Antibody variants against an Escherichia DUF1076 domain-containing protein

The target is a DUF1076 domain-containing protein from Escherichia, or possibly one domain of it: DNNYFQSVMAEHRENKTGNKILMEKINSCVFGTDSNHFSCPESFLTCPITLDTPANGVFMRNSQGAEICSLYDKDALVQLVETGGAHPLSREPITESMIMRKDECHFDTKREAFCCK

The starting antibody Fv, numbered sequentially along its heavy chain (HC) and along its light chain (LC): VH: QVQLVQSGAEVKKPGASVKVSCKGSGYTFFTSIMHWVRQAPGQRLEWIGEIDVLEGVARYNQKFKGRVTLTVDISASTAYMELSSLRSEDTAVYYCARSEFNYPFIAIWGQGTLVTVSS VL: DVVMTQSPLSLPVTPGEPASISCRSSQSLPNIGGNIPLNWYLQKPGQSPQLLIYGASRRYSGVPDRFSGSGSGTDFTLKISRVEAEDVGVYYCMQDLQLPFTFGQGTKVEIK

The predicted pose of the binder on its target:
Amino acid sequence: DNNYFQSVMAEHRENKTGNKILMEKINSCVFGTDSNHFSCPESFLTCPITLDTPANGVFMRNSQGAEICSLYDKDALVQLVETGGAHPLSREPITESMIMRKDECHFDTKREAFCCK
Amino acid sequence: QVQLVQSGAEVKKPGASVKVSCKGSGYTFFTSIMHWVRQAPGQRLEWIGEIDVLEGVARYNQKFKGRVTLTVDISASTAYMELSSLRSEDTAVYYCARSEFNYPFIAIWGQGTLVTVSS
Amino acid sequence: DVVMTQSPLSLPVTPGEPASISCRSSQSLPNIGGNIPLNWYLQKPGQSPQLLIYGASRRYSGVPDRFSGSGSGTDFTLKISRVEAEDVGVYYCMQDLQLPFTFGQGTKVEIK
């Protein structure tokens, strides 16, 4: 069935394009964590994927549109996106709008969480 | 040291509703997702659903579609689970549970609330 | 839904002896960044579940080193190197890869 085959090929192309945009956002937002000081308990510098402190980090919102974000290991996040995995905390699709720049995030001591604009 | 303290045991008749509360003691919102899990006598643990505490957005196990409602009162640090149209099969201990910090796995559990449904 | 299947369902043990519990998932649980979405819980009689192992192999804070987890893909194992009386209860594996989260049937460990 040519229509089925074309549909499968179109889906593959669309997925690759979406991942490319997301990967570009991740790469543009990554920062080295050893040159930064965050006023927060060390447990909040732990990546939800690797459960370790990343050397190269990127902030991602905890869910779509959420004010609260977490620090992720860049390589692990890339791996998750490449395998089509869901957001580790919210289980929803990972989207470009969830990826935040370092300067858009701060640790809120009252909430005991990273927050983004 | 976050603690989850649940409301007391309830006895209900079939067809009624029950609302169980879960209050966070020593309030800190590290992750904003509260889970609800139940366990009928002698049975396995069964995930009911979760609610994003900050956004108030809930996700449910389809098994309970239409009968369960999860809500939160952020100012009271309290989550609620309401289960309607109760049946004898809903007799179980109901737990609230959440992760610690921003970990994805469930780590902290409430003490459980026994709900008995009998005619 | 991901179906989690445990064996054995009942495991009588003699204190000081090792114990091993198997958990199989109906679909592969991927290793992303060194973490596998497979967790183990112990529910002691009359108590809430308590987390023992997360990420298939990582011990939760305060859990004795006689507990260890291993496995990948669809096959996972919890081991207790030397069972103590306080280890009695029902052990559950659980996947948190996707919703709904699902638990195994439980393995009741008891002193014979």

All structures and outcomes here come from comparing computer predictions of the interface, and none is measured.

What happens when HC T28S and HC E100R are made together? HC T28, in CDR-H1, rests against target E112, while HC E100, in CDR-H3, has no stable contact.

Result: The pair gives a predicted gain, and this mutant becomes the best design so far. HC S28 only grazes target E112, and HC R100 grazes target S43 and F44. Nearby packing shifts, with HC T31, F101 and N102 now meeting target E112, I68 and T46, respectively. That rearrangement may explain the gain, but neither swap can be credited alone.

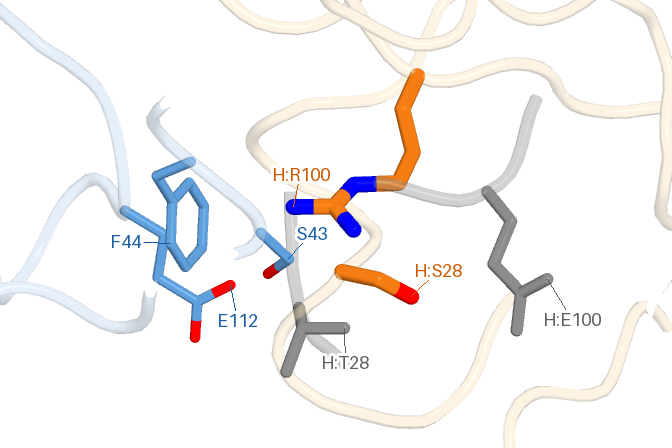
HC T28S and E100R near target S43, F44 and E112, with old side chains in gray (overlaid on the new pose), new ones in orange and target residues in blue. Only one of the repeated predictions is pictured each time, with dashes for its possible hydrogen bonds; the text counts only contacts that most of the models share.

What does LC R58T do? This CDR-L2 arginine hydrogen-bonds to the backbone of target T50 and forms a salt bridge with target D52.

Result: A loss is predicted, so arginine stays. Threonine makes no lasting contact, probably because it lacks both the reach and the positive charge.

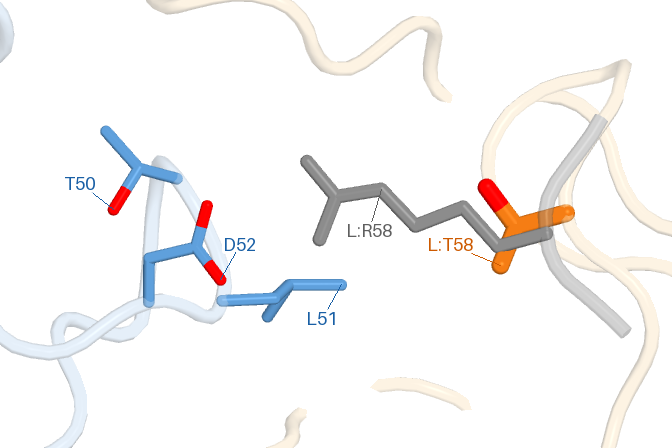
LC R58T beside target T50, L51 and D52.

How does HC F101R fare? The phenylalanine, in CDR-H3, lies against target I68.

Result: This is a predicted gain, and the swap is carried forward. The arginine only brushes target P48, N62, I68, L89 and A113, so its own contacts explain little. The benefit may be indirect: HC R100 now hydrogen-bonds to target S43, HC E55 meets target I68, and HC T31 moves from target E112 to F44.

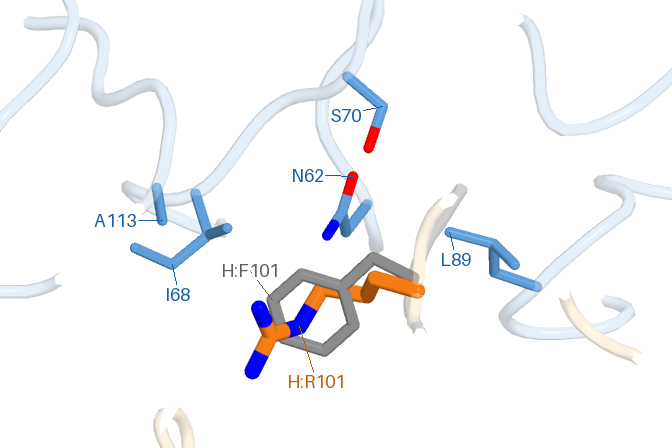
HC F101R among target N62, I68, L89 and A113.

What follows from HC Y103I? This CDR-H3 tyrosine both presses against target T46 and hydrogen-bonds to it.

Result: The prediction is essentially unchanged, and tyrosine is kept. Isoleucine still touches target T46, without the hydrogen bond. Some contacts elsewhere disappear, perhaps offset by a new bond from HC N102 to the backbone of target S43.

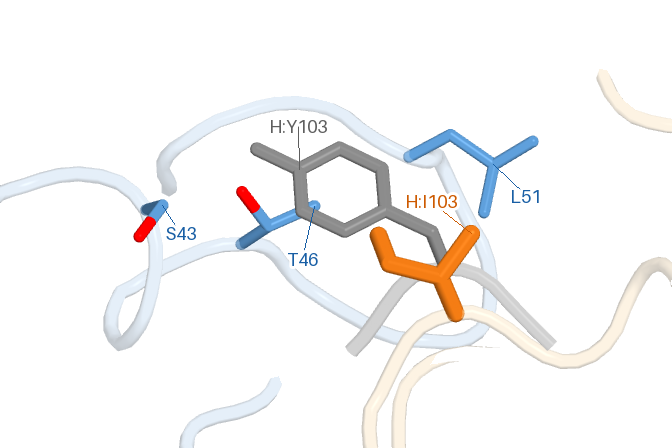
HC Y103I with target S43, T46 and L51.

What about HC R100S together with LC I32V? HC R100 hydrogen-bonds to target S43, and LC I32, in CDR-L1, nestles against target I49, Q79 and L80.

Result: Neither gain nor loss is predicted, and neither swap is adopted. Serine gives up the contact with target S43, while valine keeps the same partners as isoleucine. A slightly smaller branched side chain seems adequate for this largely hydrophobic patch.

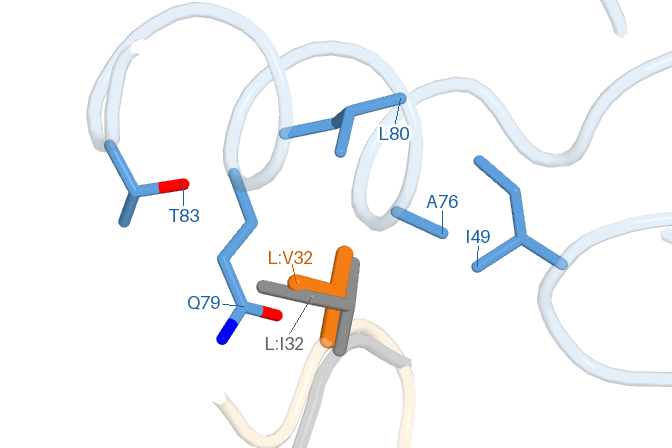
LC I32V with target I49, Q79, L80 and T83.

How does the design respond to HC T31N? The threonine, in CDR-H1, sits against target F44.

Result: The mutant comes out about level in the prediction, so threonine remains. Asparagine also lies against target F44, suggesting that either small polar residue can supply this contact.

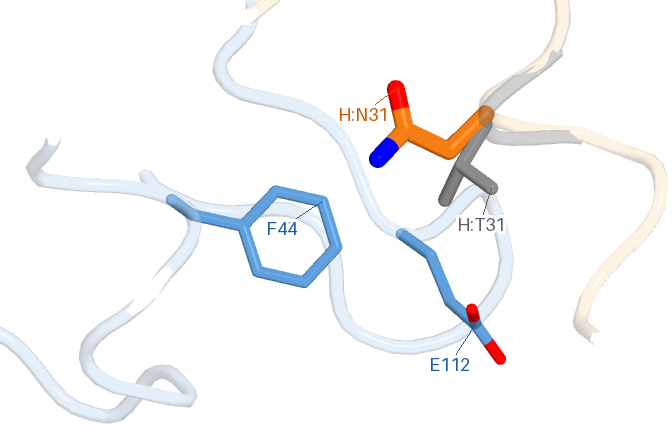
HC T31N near target F44 and E112.

What comes of pairing HC E55Y with HC R100S? HC E55, in CDR-H2, touches target I68, and HC R100 bonds to target S43.

Result: The predicted loss is large, and both swaps are dropped. The antibody cannot be placed reliably on the target, leaving no contacts to interpret. Since HC R100S is tolerated alongside LC I32V, suspicion falls on the bulky tyrosine, though it is not tested alone.

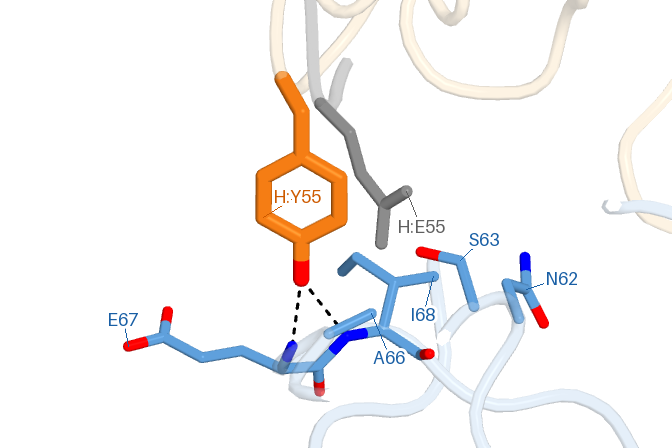
HC E55Y with target S63, A66, E67 and I68.

What is the effect of HC N102V? This CDR-H3 asparagine hydrogen-bonds to the backbone of target F44 and T46 and also leans on target F44.

Result: The swap brings a predicted loss and is set aside. Valine makes only glancing contacts around target S43, F44 and T46 and their neighbours. Exposed backbone here probably needs a polar partner, which an amide provides and a hydrocarbon side chain cannot.

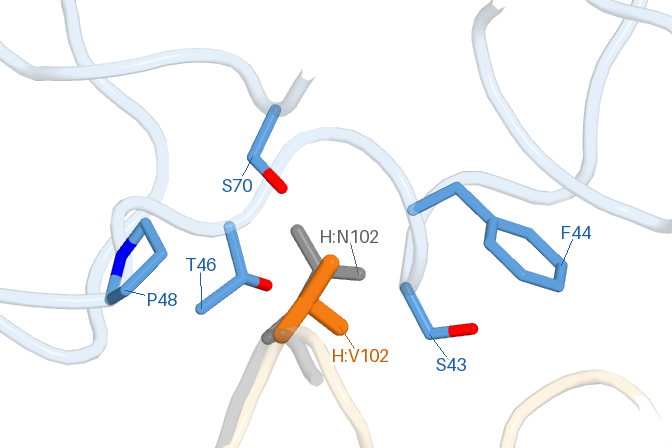
HC N102V beside target S43, F44, T46 and P48.

How do HC R100G and LC R58S act together? HC R100 bonds to target S43, while LC R58, in the best design so far, bonds to the backbone of target T50 and touches target L51.

Result: Together they cause a large predicted loss, so both arginines stay. Neither replacement holds a contact, and HC S28, T31 and E55 lose interactions too. Shortening LC R58 plausibly hurts as it does with threonine, and glycine may loosen CDR-H3, but their shares cannot be separated.

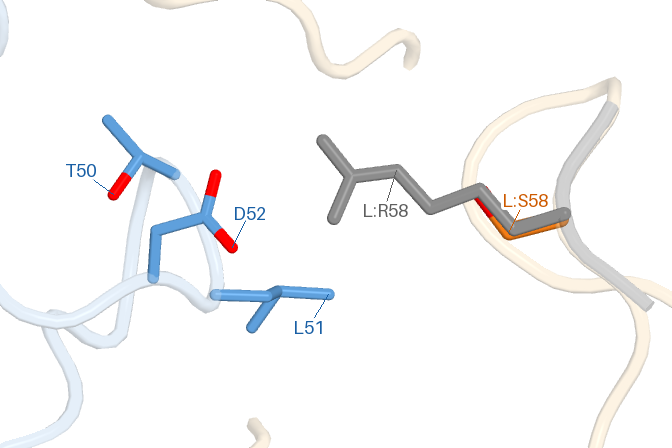
LC R58S near target T50, L51 and D52.

What happens with HC L54Y plus HC R59G, both in CDR-H2? HC L54 lies against target I68 and R111, and HC R59 touches target S90 and hydrogen-bonds to its backbone.

Result: A large loss is predicted, and the pair is discarded. Tyrosine keeps the leucine's partners and adds a hydrogen bond to target R111, whereas glycine loses hold of target S90. Target R91 gains a salt bridge with HC E50 but loses its bond to the LC D96 backbone. Removing the arginine may unsettle this target loop, although either swap could contribute.

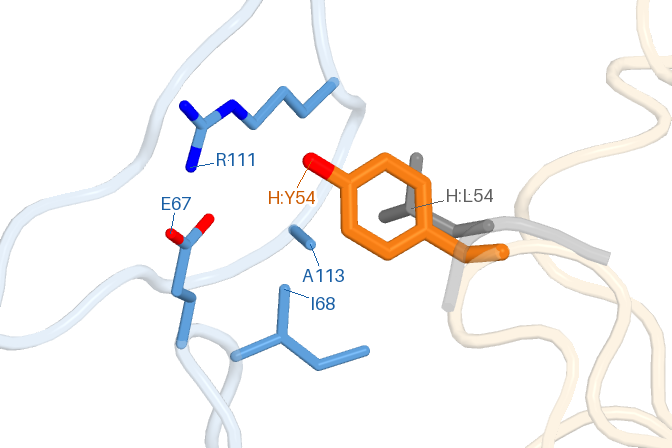
HC L54Y among target E67, I68, R111 and A113.

What does LC G33V change? This CDR-L1 glycine uses its backbone to hydrogen-bond to target Q79.

Result: The outcome is a predicted loss, and glycine is retained. Valine settles against target I49, A76 and Q79, but the hydrogen bond is gone. A branched side chain may keep the loop from taking the shape that bond needs.

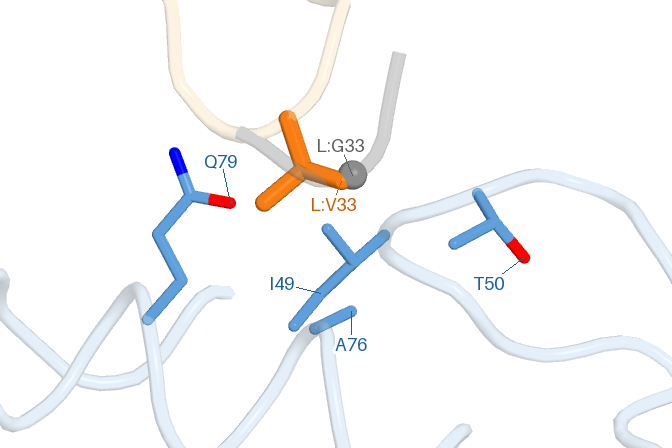
LC G33V with target I49, A76 and Q79.

How does LC N35V, in the same loop, compare? The asparagine hydrogen-bonds to the backbone of target I49 and rests on target L51.

Result: No real change is predicted, and the swap is not kept. Valine lies against target T50 and L51, and this packing may make up for the missing bond.

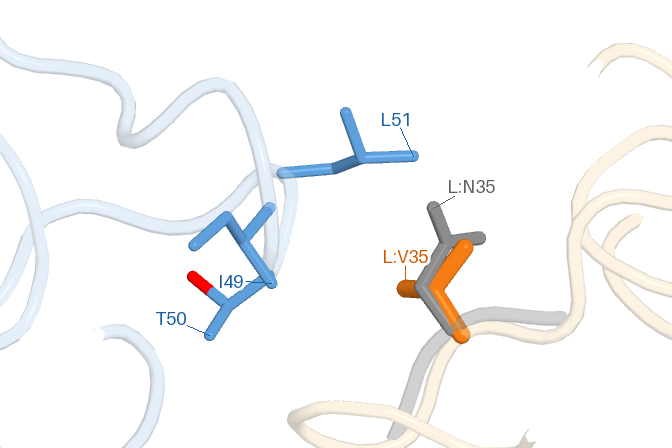
LC N35V beside target I49, T50 and L51.

What does HC R100I do on its own? The arginine's contact is its hydrogen bond to target S43.

Result: This mutant shows a predicted loss and is left behind. Isoleucine finds no steady partner, and packing shifts nearby, including lost contacts at HC T31, L54 and E55. Serine also lacks the bond yet appears tolerated, so the likelier problem is the effect of a branched, hydrophobic residue on the loop.

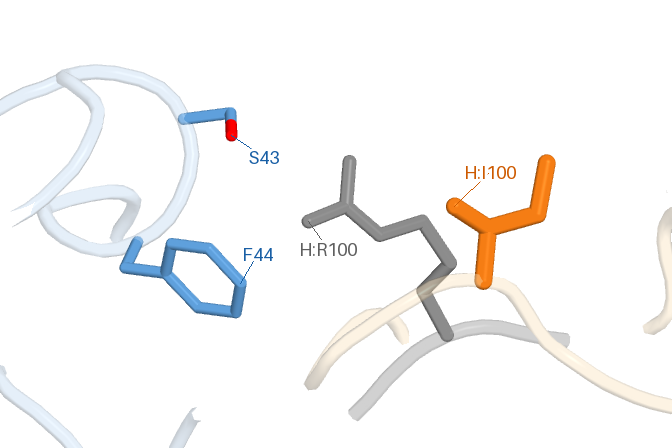
HC R100I near target S43 and F44.

And what does HC R100K do? It replaces the same arginine, bonded to target S43, with another long, positively charged residue.

Result: The prediction holds about steady, and arginine stays. Lysine has no persistent contact, which again suggests that the bond to target S43 is dispensable.

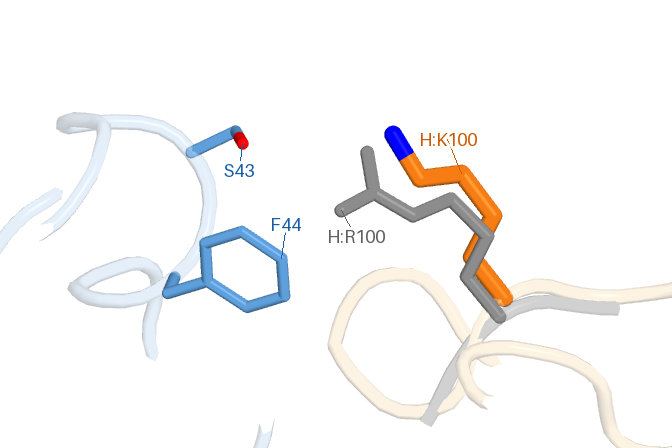
HC R100K near target S43 and F44.

How does HC L54F combine with HC N102D? HC L54 touches target I68 and R111, while HC N102 rests on target F44 and bonds to the backbone of target F44 and T46.

Result: The combination suffers a large predicted loss and is not adopted. Phenylalanine preserves the leucine's contacts, but aspartate loses the hydrogen bonds and merely skims the target. Unlike asparagine, its charged side chain cannot donate a hydrogen bond to a backbone carbonyl. That reading fits HC N102V, though the aromatic ring at HC 54 may also cost something.

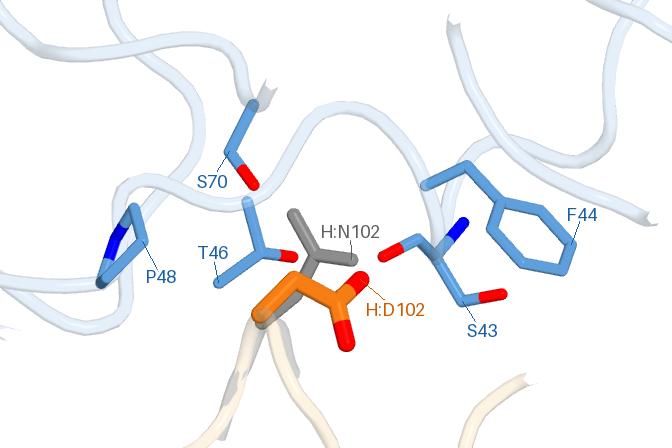
HC N102D with target S43, F44, T46 and P48.

What follows from HC F105V? This CDR-H3 phenylalanine presses on target L51.

Result: A gain is predicted, making this mutant the best design so far. Valine hardly reaches target L51, and HC Y103 now packs there, giving up its hydrogen bond to target T46. HC N102 trades its bond to the target T46 backbone for one to the S43 backbone. The smaller residue may give the loop room to settle differently.

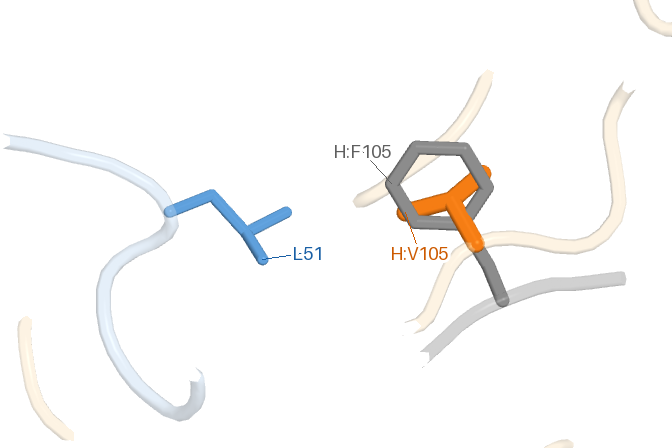
HC F105V beside target L51.

What happens when HC R100K accompanies HC Y103S? HC R100 now bonds to both the side chain and backbone of target S43, and HC Y103 lies across target T46 and L51.

Result: The pair yields a predicted loss, and neither swap is kept. Lysine just grazes target S43, serine just grazes target L51 and L89, and HC P104 comes away from target P48 and L89. Lysine alone makes little difference before HC F105V is added, so the loss of the tyrosine's bulk is the more likely cause.

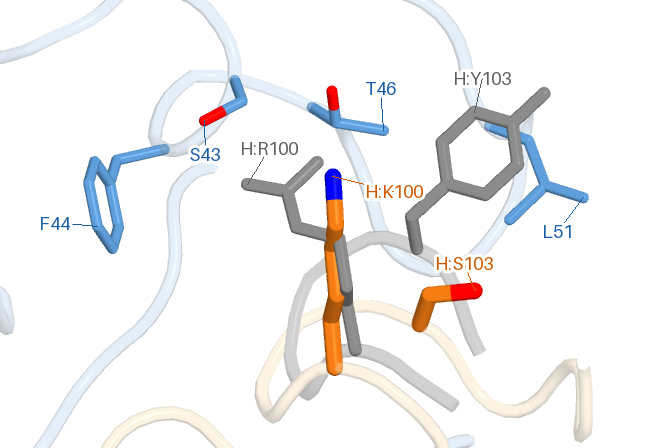
HC Y103S and R100K with target S43, F44, T46 and L51.

The best design overall carries HC T28S, E100R, F101R and F105V, with LC unchanged. It shows a large predicted gain over the start, and its interface is modelled with confidence. Its sequence is: VH: QVQLVQSGAEVKKPGASVKVSCKGSGYSFFTSIMHWVRQAPGQRLEWIGEIDVLEGVARYNQKFKGRVTLTVDISASTAYMELSSLRSEDTAVYYCARSRRNYPVIAIWGQGTLVTVSS VL: DVVMTQSPLSLPVTPGEPASISCRSSQSLPNIGGNIPLNWYLQKPGQSPQLLIYGASRRYSGVPDRFSGSGSGTDFTLKISRVEAEDVGVYYCMQDLQLPFTFGQGTKVEIK

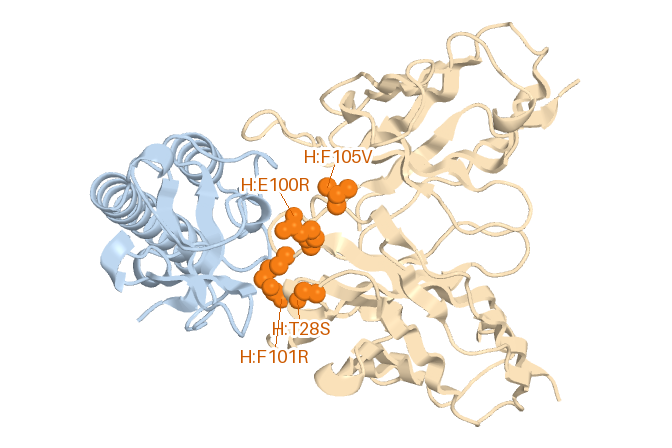
The whole final complex, with the target in pale blue, the antibody in pale orange and side chains that differ from the start as orange spheres.

The predictions favor a binder that combines hydrogen bonds to this target's backbone with packing on the hydrophobic residues beside it. In CDR-H3, that means asparagine at HC 102 for the backbone around target S43 and F44, and a sizeable residue at HC 103, such as tyrosine, against target T46 and L51. HC P104 covers target P48 and L89. Arginine is preferred to phenylalanine at HC 101, as is valine at HC 105, although neither makes much direct contact. Arginine or lysine suits HC 100, and serine appears tolerated.

On LC, the predictions favor glycine at 33 for its backbone bond to target Q79, isoleucine or probably valine at 32 for the patch around target I49 and L80, and arginine at 58 to reach the target T50 backbone. HC 31 accepts threonine or asparagine, and LC 35 asparagine or valine. In CDR-H2, the safest choice is to keep HC L54 and E55 against target I68 and HC R59 against target S90.

The swaps to avoid are those predicted to lose on their own: valine at HC 102 or LC 33, threonine at LC 58 and isoleucine at HC 100. Aromatic residues at HC 54 or 55, glycine at HC 59 or 100, aspartate at HC 102 and serine at HC 103 or LC 58 also call for caution, though that evidence comes only from paired swaps.